# Substitutions at the interface between an antibody Fv and ribosomal protein L23

## The starting design

The target was the 50S ribosomal protein L23 from Microsporidia, possibly a single domain of it, and the binder was an antibody Fv. All structures and effects on binding reported here came from computation, not experiment.

Target sequence: MPKYHPKERLLKKDKKPPKLIANRVLATDVILFGISNERSARLMEKDNTLTFRCRTESTKLDIKSAFIELYNHEVVKVNTVNTIKGYKKAYIRLKEEGAALKVANDAGII

Starting design: VH: EVQLVESGGDLVKPGGSLKLSCAASRFIFSAKYMSWVRQTPDKRLEWVATIKYSGRFTYYPDSVKGRFTISRDNAKNTLYLQMSSLRSEDTAMYYCARERERSMDYWGQGTSVTVSS VL: DVVMTQTPLSLPVSLGDQASISCRSSQSVLYINGDNLLHWYLQKPGQSPKVLMYKASIRASGVSDRFSGSGSGTDFTLKISRVEAEDLGVYFCSQSLELPPTFGAGTKLELK

Co-folded model of the target and the binder:
Amino acid sequence: MPKYHPKERLLKKDKKPPKLIANRVLATDVILFGISNERSARLMEKDNTLTFRCRTESTKLDIKSAFIELYNHEVVKVNTVNTIKGYKKAYIRLKEEGAALKVANDAGII
Amino acid sequence: EVQLVESGGDLVKPGGSLKLSCAASRFIFSAKYMSWVRQTPDKRLEWVATIKYSGRFTYYPDSVKGRFTISRDNAKNTLYLQMSSLRSEDTAMYYCARERERSMDYWGQGTSVTVSS
Amino acid sequence: DVVMTQTPLSLPVSLGDQASISCRSSQSVLYINGDNLLHWYLQKPGQSPKVLMYKASIRASGVSDRFSGSGSGTDFTLKISRVEAEDLGVYFCSQSLELPPTFGAGTKLELK
Repeated sequence: MPKYHPKERLLKKDKKPPKLIANRVLATDVILFGISNERSARLMEKDNTLTFRCRTESTKLDIKSAFIELYNHEVVKVNTVNTIKGYKKAYIRLKEEGAALKVANDAGII
Repeated sequence: EVQLVESGGDLVKPGGSLKLSCAASRFIFSAKYMSWVRQTPDKRLEWVATIKYSGRFTYYPDSVKGRFTISRDNAKNTLYLQMSSLRSEDTAMYYCARERERSMDYWGQGTSVTVSS
Repeated sequence: DVVMTQTPLSLPVSLGDQASISCRSSQSVLYINGDNLLHWYLQKPGQSPKVLMYKASIRASGVSDRFSGSGSGTDFTLKISRVEAEDLGVYFCSQSLELPPTFGAGTKLELK
């Protein structure tokens, strides 16, 4: 199966994601794009953890399920923060050692 | 490889009840939407029910709404379909299916339900 | 409900032939993210259905590159470049954009 690459980023004038159809959200509606900065890179290397921007209505379980669907890696835990800019940031710790770097490479997060 | 095994199909009279089970293995069951799909004797496929990985949200077509209940036990890796008020048009092979991106990427071998007087 | 119409309903072929199966939906299955939520399943004789293609054009794992899918919106095509004996069976298209998800009536690929 082809691997999902999160969109590089939304434009500065980003609209809220469209309201999801009540019954059947897609994994790509939950996990929006990877966050790439010095902190997220350190988390990948030292804590086997990826950082994503996610839909604000998503629960930790929604994010875990979406991640497993998109990348097919087991997830130890998901931590989330609702940022003051109005989006949800998710920290996704993977079970397999080194998997965060592998997924980041496959997903183009660098 | 993903494994899904249905059981509980039987011959029942109209108005009767039946509970189907689907044993899941070799994937993270608690992270997946699960569905029941039936194949009627004319070989047409019809979606019957879907349940979210949490177990708290369920979805049905009008043809079975109020008569069928999908449920899951994530501790036992098992999906269920409780059928009641069965009608002859419910006669079908019932498949358990795992969803991925709203497609049914793995199907069990099915369990046969016949509703006949 | 979204009606899925497959043509032909029966497709007799000789081994080595090219085969083409059409699926048309009564309304667009194109999702806002650009994905066509249209899938193909193959049910071989005596077996349960198995996913063949998802999102119109993406082959499922283990599916030969002899299979290709195309189309967008309402009109979709599945092609088999060289039919082999293991390809015989019934092909179903399905949409998953709208509840209820719905299936076509199937196209039976069979030997002449």

Heavy- and light-chain residues carry the prefixes H: and L:, and residues without a prefix belong to the target. Numbering is sequential along each chain and follows no antibody scheme.

The heavy chain lay against a target helix. H:K52 formed a salt bridge with D62, while H:Y53 hydrogen-bonded to D62 and rested on L61 and S65. H:I28 and H:A31 met I68, and H:R100 and H:E101 met E69. CDR-H3 also reached a target loop, where H:E99 formed a salt bridge with R24 and H:R102 lay against R24 and L26. From the light chain, L:Y31 covered L26 and hydrogen-bonded to D29, L:N33 hydrogen-bonded to T28, and L:L97 touched I21.

Each mutant was built on, and compared with, the parent sequence, meaning the best design up to that point.

## Around E69 and L61

The first mutant combined H:K32R and L:P101L. The lysine had only grazed I68 and E69, and the proline had no stable target contact. Predicted affinity increased, and both substitutions entered the parent sequence. The arginine lay against E69 and the leucine against I21. A longer cation beside an acid and an added hydrophobic contact were both plausible contributors, but their effects were not separated.

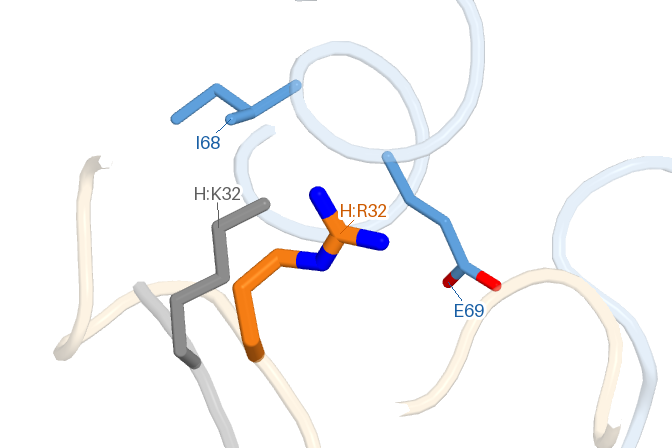
H:K32R beside I68 and E69, with the old side chain in gray, the new one in orange and target residues in blue. Here and below, any dashes link polar atoms that lie close in one sampled model; the discussion ignores those that don't recur across predictions.

H:R100T replaced an arginine that now only brushed E69 and L70. This mutant was expected to bind about as well as the parent sequence, which was retained. The threonine touched M1. Despite the nearby acid, the positive charge at H:100 appeared dispensable.

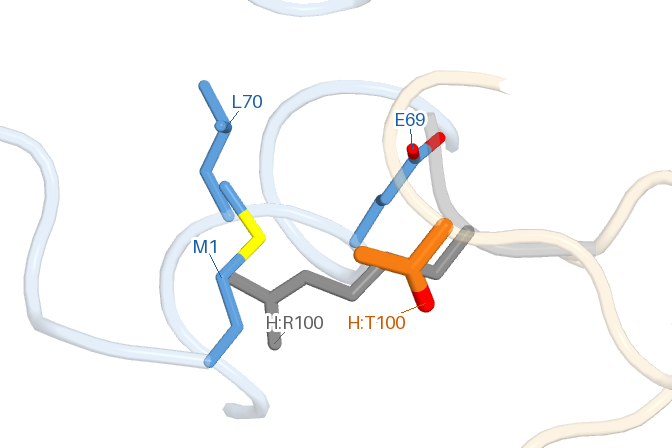
H:R100T with M1, E69 and L70.

H:E101V was paired with L:I32Q. The glutamate had contacted L70 and hydrogen-bonded to E69 through its own backbone, while the isoleucine had rested on P18. With both changes, modelled binding was comparable, and neither was kept. The L70 and P18 contacts disappeared, but the valine preserved the backbone bond and H:R100 gained a hydrogen bond to the backbone of E69. The main chain at H:101 probably mattered more than its acidic group.

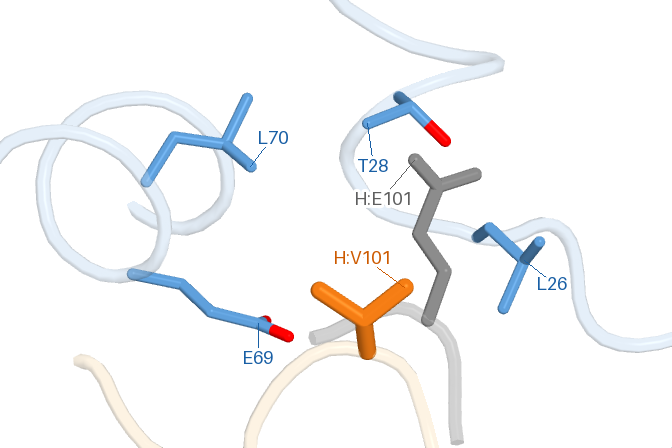
H:E101V with L26, T28, E69 and L70.

H:S54A and H:E101R changed a serine at the fringe of L61 and the same glutamate, with its E69 bond and L70 contact. The pair was predicted to weaken the interaction greatly and was discarded. No reliable binding pose emerged. Since valine had been tolerated at H:101, the length or charge of arginine was a more likely problem than loss of the acid, although the alanine could also have been responsible.

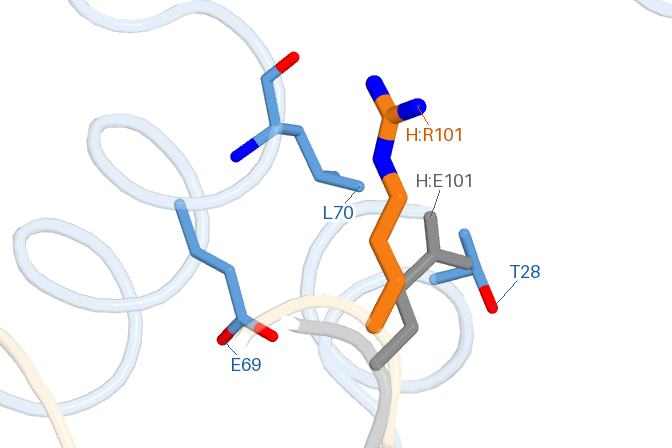
H:E101R, superimposed on the parent pose, with T28, E69 and L70.

H:S54D then altered that lightly engaged serine alone. Computed affinity rose, and the substitution was carried forward. The aspartate sat more firmly against L61, perhaps because it extended farther than serine. It formed no salt bridge, however, and the contacts did not explain why an acid suited this position.

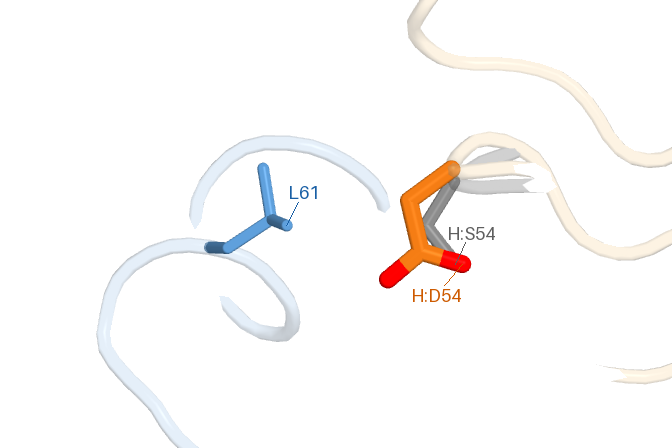
H:S54D beside L61, with the earlier binder superimposed on the new pose.

## CDR-H1 and CDR-L1

H:Y33Q and L:S28T replaced a tyrosine lying against R24 and a serine with no lasting target contact. The mutant was expected to bind far less avidly than the parent sequence and was dropped. It could not be placed on the target with confidence. The tyrosine was the likelier cause, since an aromatic ring offers arginine a broad, electron-rich face that glutamine lacks, but the pairing left this unproven.

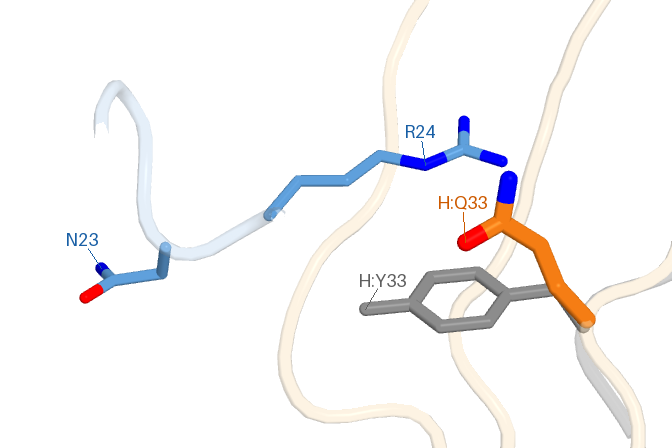
H:Y33Q, superimposed on the parent pose, with N23 and R24.

H:R32Q exchanged the arginine resting on E69 for a neutral amide. Modelled binding was much poorer, so the arginine stayed. The glutamine missed E69 and only skimmed I68. Elsewhere, H:Y59 lost its hydrogen bond to the backbone of A22, and L:Y31 gained contact with I21. This single substitution suggested that reach and positive charge near E69 were valuable, even though no salt bridge had been identified there.

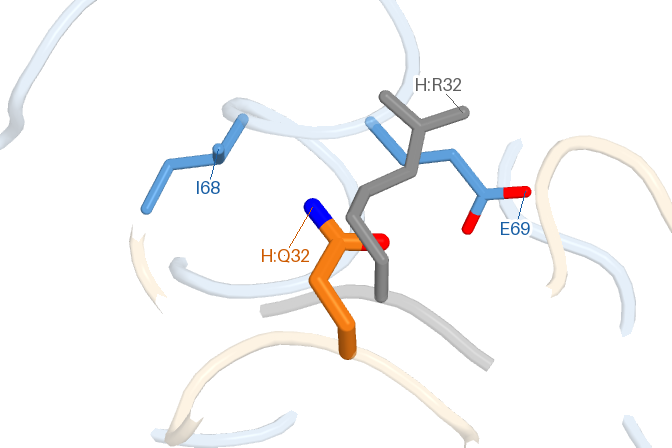
H:R32Q with I68 and E69.

L:Q27N and L:S28K changed two residues that had no persistent contact with the target. They left the predicted interaction essentially unchanged and were not adopted. Neither new side chain engaged the target, so this stretch of CDR-L1 appeared to lie outside the working interface.

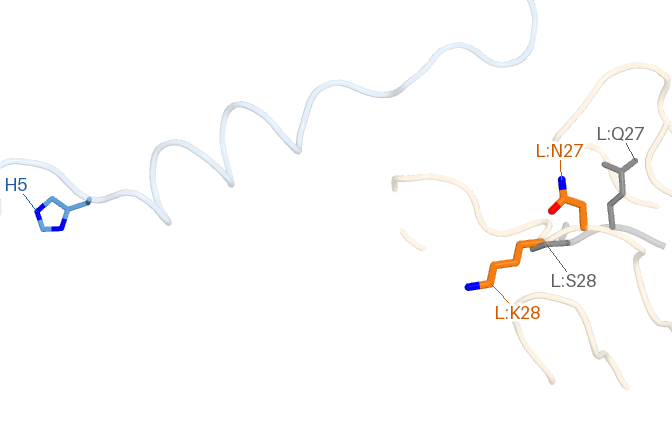
L:Q27N and L:S28K, with target residue H5.

## The R24 loop and its surroundings

H:F57Y, at a phenylalanine lying on N23, was combined with L:L30I, at a leucine with no steady contact. Predicted affinity was maintained, and the parent sequence stood. The tyrosine still lay on N23 and the isoleucine remained unengaged. Either ring seemed adequate at H:57, where the added hydroxyl made no hydrogen bond to the target.

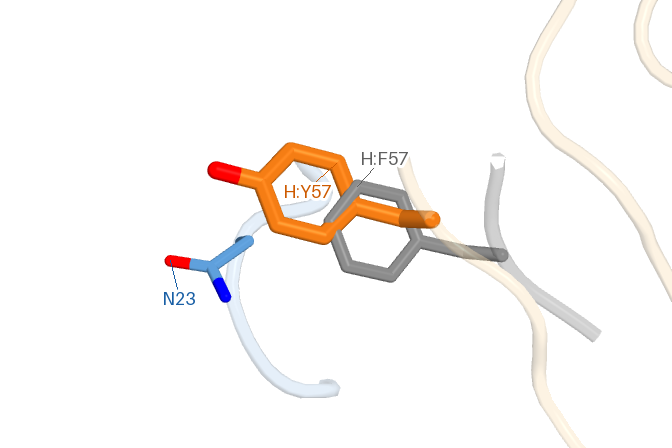
H:F57Y beside N23.

H:E99Y and H:E101L replaced two CDR-H3 glutamates, the first in a salt bridge with R24 and the second bonded through its backbone to E69. This mutant was expected to bind far less avidly and was set aside. No dependable pose was obtained. Because H:101 had already accepted a hydrophobic residue, loss of the salt bridge or the bulk of tyrosine at H:99 was the more likely explanation. The leucine was not tested separately.

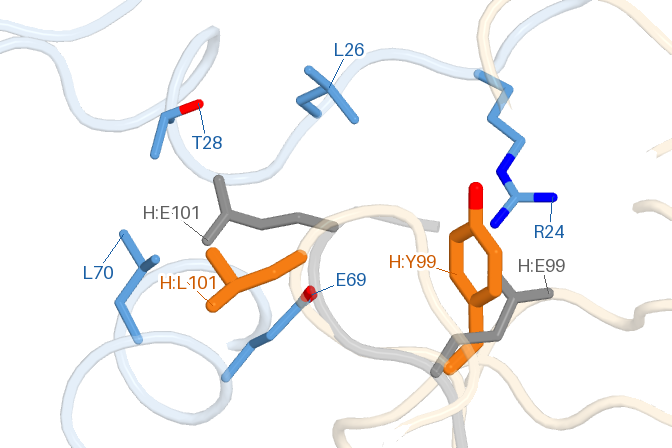
H:E99Y and H:E101L, superimposed on the parent pose, with R24, L26, E69 and L70.

H:Y33I and L:Y31L replaced the tyrosine on R24 and the tyrosine that covered L26 and hydrogen-bonded to D29. With these substitutions, computed binding was much poorer, and both were rejected. The pose was again uncertain. Aliphatic side chains could supply neither an aromatic face for R24 nor a hydroxyl for D29. Both mutants lacking H:Y33 had thus fared badly, although each carried a second change.

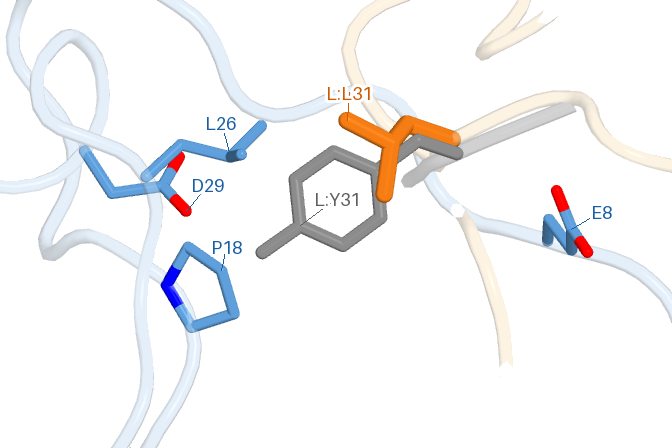
L:Y31L, superimposed on the parent pose, with P18, L26 and D29.

H:R102V removed an arginine that contacted R24 and L26 and hydrogen-bonded to the backbone of R24, while placing two positive charges close together. The substitution had little predicted effect on the interaction and was not kept. The valine touched I21 and R24, and L:Y31 reached L20, but the contacts of H:Y59 with R24 and L:L37 with L26 were lost. Relief of charge repulsion may have offset the missing hydrogen bond.

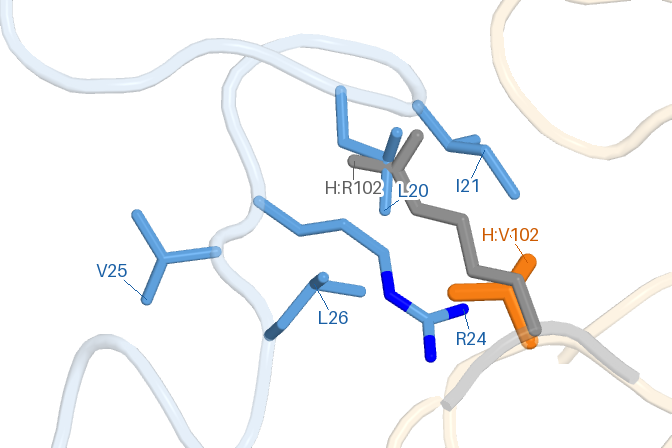
H:R102V with I21, R24 and L26.

## CDR-H2 and the helix face

H:D54Y and H:R100Q changed the aspartate against L61 and the arginine loosely touching E69 and L70. Predicted affinity fell sharply, and the parent sequence was retained. The tyrosine still contacted L61 and the glutamine hydrogen-bonded to the backbone of E69, while H:Y59 lost its bond to A22. The earlier tolerance of threonine at H:100 pointed tentatively to H:54, where greater bulk or loss of the acid may have been unfavorable. The local contacts did not account for so large a decline.

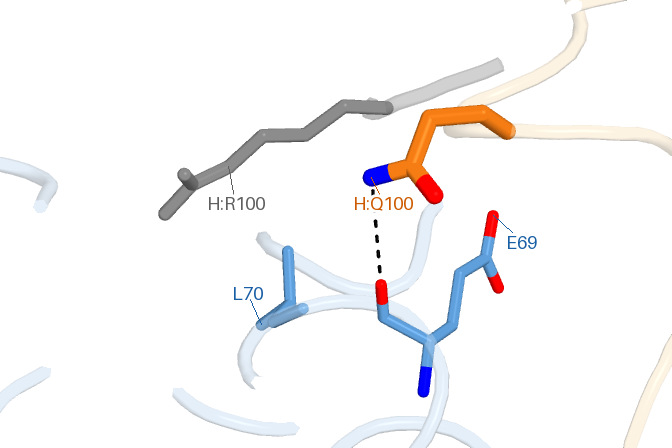
H:R100Q with E69 and L70.

H:Y53W enlarged the ring that rested on L61 and S65 and hydrogen-bonded to D62. The mutant was expected to bind less avidly and was not taken forward. Tryptophan kept the packing but bonded to S65 instead of D62. H:A31 traded its packing on S65 for a backbone hydrogen bond, and L:Y31 reached I21, while H:D54 left L61 and H:Y59 lost its A22 bond. The tyrosine hydroxyl appeared better placed to reach the D62 carboxylate.

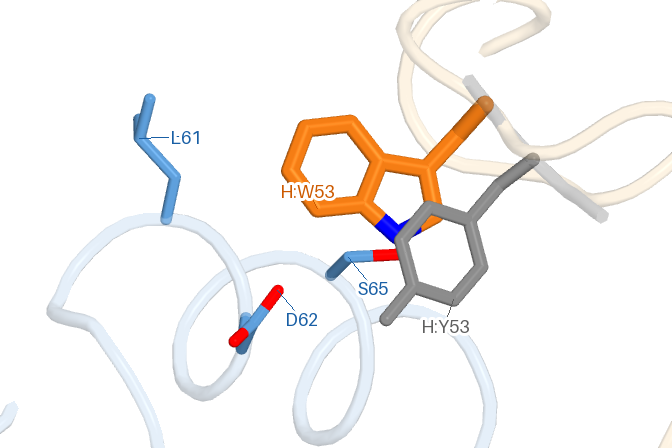
H:Y53W with L61, D62 and S65.

H:Y53Q changed the same tyrosine, together with H:Y59W at a residue that bonded to the backbone of A22 and lay against R24. Modelled binding was poorer, and the pair was discarded. The tryptophan preserved both interactions, whereas the glutamine retained only S65. The contacts of H:D54 with L61 and L:L37 with L26 also disappeared. Both replacements of H:Y53 had lost the D62 bond, making it a plausible common cause.

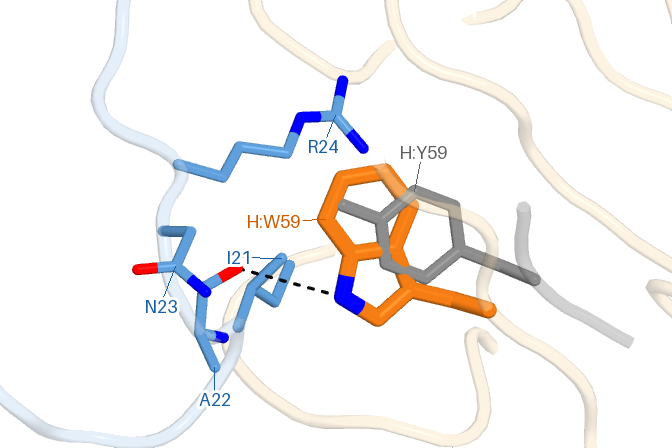
H:Y59W with I21, A22, N23 and R24.

## The P18–D29 segment

H:Y59Q and L:I32R replaced the tyrosine spanning A22 and R24 and the isoleucine on P18. The predicted interaction stayed about the same, so neither was adopted. The glutamine kept the A22 bond but left R24, while the arginine kept P18 and added a salt bridge with D29. L:Y31 gained I21 and H:D54 lost L61. Gains and losses may have cancelled, or the new salt bridge may have been worth little at the edge of the interface.

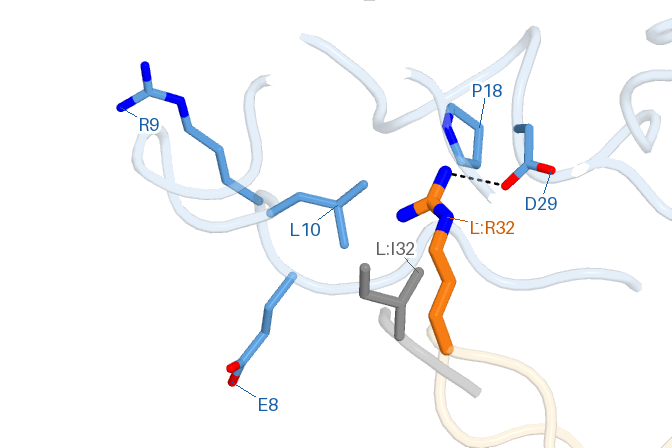
L:I32R with P18, D29 and the nearby E8, R9 and L10.

H:R102P and L:L37P replaced two residues that both touched L26, the arginine also lying against R24 and bonding to its backbone. Computed affinity decreased, and the prolines were rejected. The pose shifted, leaving H:P102 on R24 and L:P37 on I21. Although L:Y31 reached I21 and L:L97 gained a backbone bond with A22, H:R32 left E69, H:Y59 left A22 and R24, and H:E101 came close to the like-charged E69. Since valine had been tolerated at H:102, proline's backbone constraints or loss of the leucine probably mattered more than loss of the arginine.

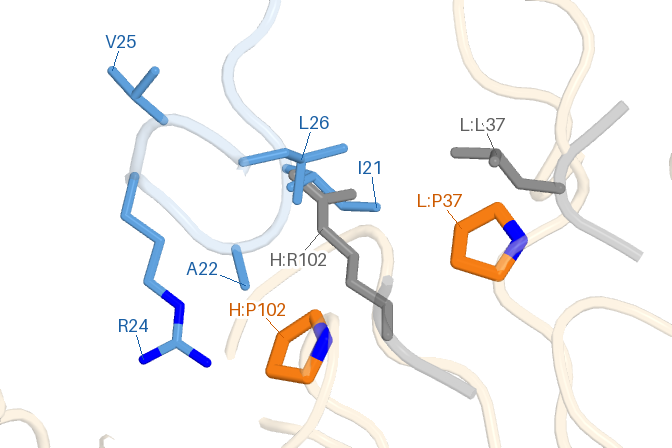
H:R102P and L:L37P with I21, A22, R24 and L26.

L:G34A and L:L101F changed two residues that had no stable target contact in the current parent sequence, including the leucine that had earlier touched I21. The mutant was expected to bind more avidly, and both substitutions were kept. The phenylalanine reached I21, and H:Y59 moved its packing from R24 to I21. Fuller burial of this hydrophobic residue was the likely benefit. The alanine made no contact, but it could have helped by stiffening CDR-L1.

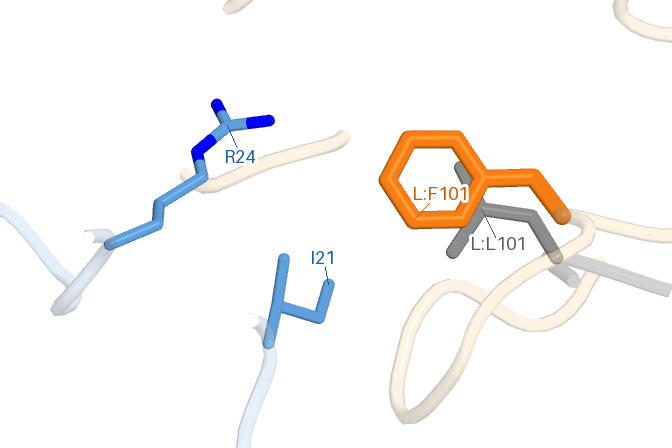
L:L101F with I21 and R24.

## What the predictions favored

This last mutant was the best design overall. It carried H:K32R, H:S54D, L:G34A and L:P101F, the last by way of leucine. It had a confidently modelled interface and was predicted to bind far better than the starting design.

Final design: VH: EVQLVESGGDLVKPGGSLKLSCAASRFIFSARYMSWVRQTPDKRLEWVATIKYDGRFTYYPDSVKGRFTISRDNAKNTLYLQMSSLRSEDTAMYYCARERERSMDYWGQGTSVTVSS VL: DVVMTQTPLSLPVSLGDQASISCRSSQSVLYINADNLLHWYLQKPGQSPKVLMYKASIRASGVSDRFSGSGSGTDFTLKISRVEAEDLGVYFCSQSLELPFTFGAGTKLELK

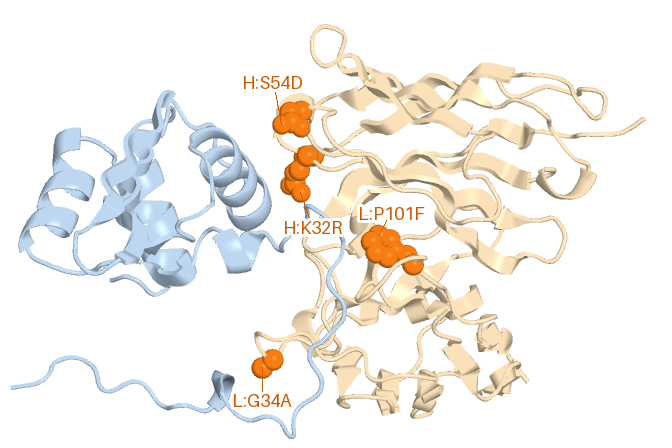
The final complex, with the target in pale blue, the binder in pale orange and side chains that differ from the start as orange spheres.

Along the helix, the predictions favored a long, positively charged side chain at H:32 against E69, tyrosine at H:53 for L61, S65 and the D62 hydrogen bond, and aspartate at H:54 beside L61. These positions had the most direct evidence, from single substitutions. The salt bridge between H:K52 and D62 persisted but was never tested.

On the loop side, they favored an acid at H:99 and an aromatic ring at H:33 for R24, tyrosine at L:31 for L26 and D29, and a large hydrophobic side chain at L:101 for I21. These preferences rested on paired substitutions and were less certain. H:57, H:59, H:100, H:101, H:102 and L:32 each tolerated some change, with no predicted gain.

The changes to avoid were glutamine at H:32, tryptophan or glutamine at H:53, and removal of the acid or ring flanking R24. Alanine or tyrosine at H:54, arginine or leucine at H:101, and prolines at H:102 and L:37 were also suspect, though each appeared only in combination.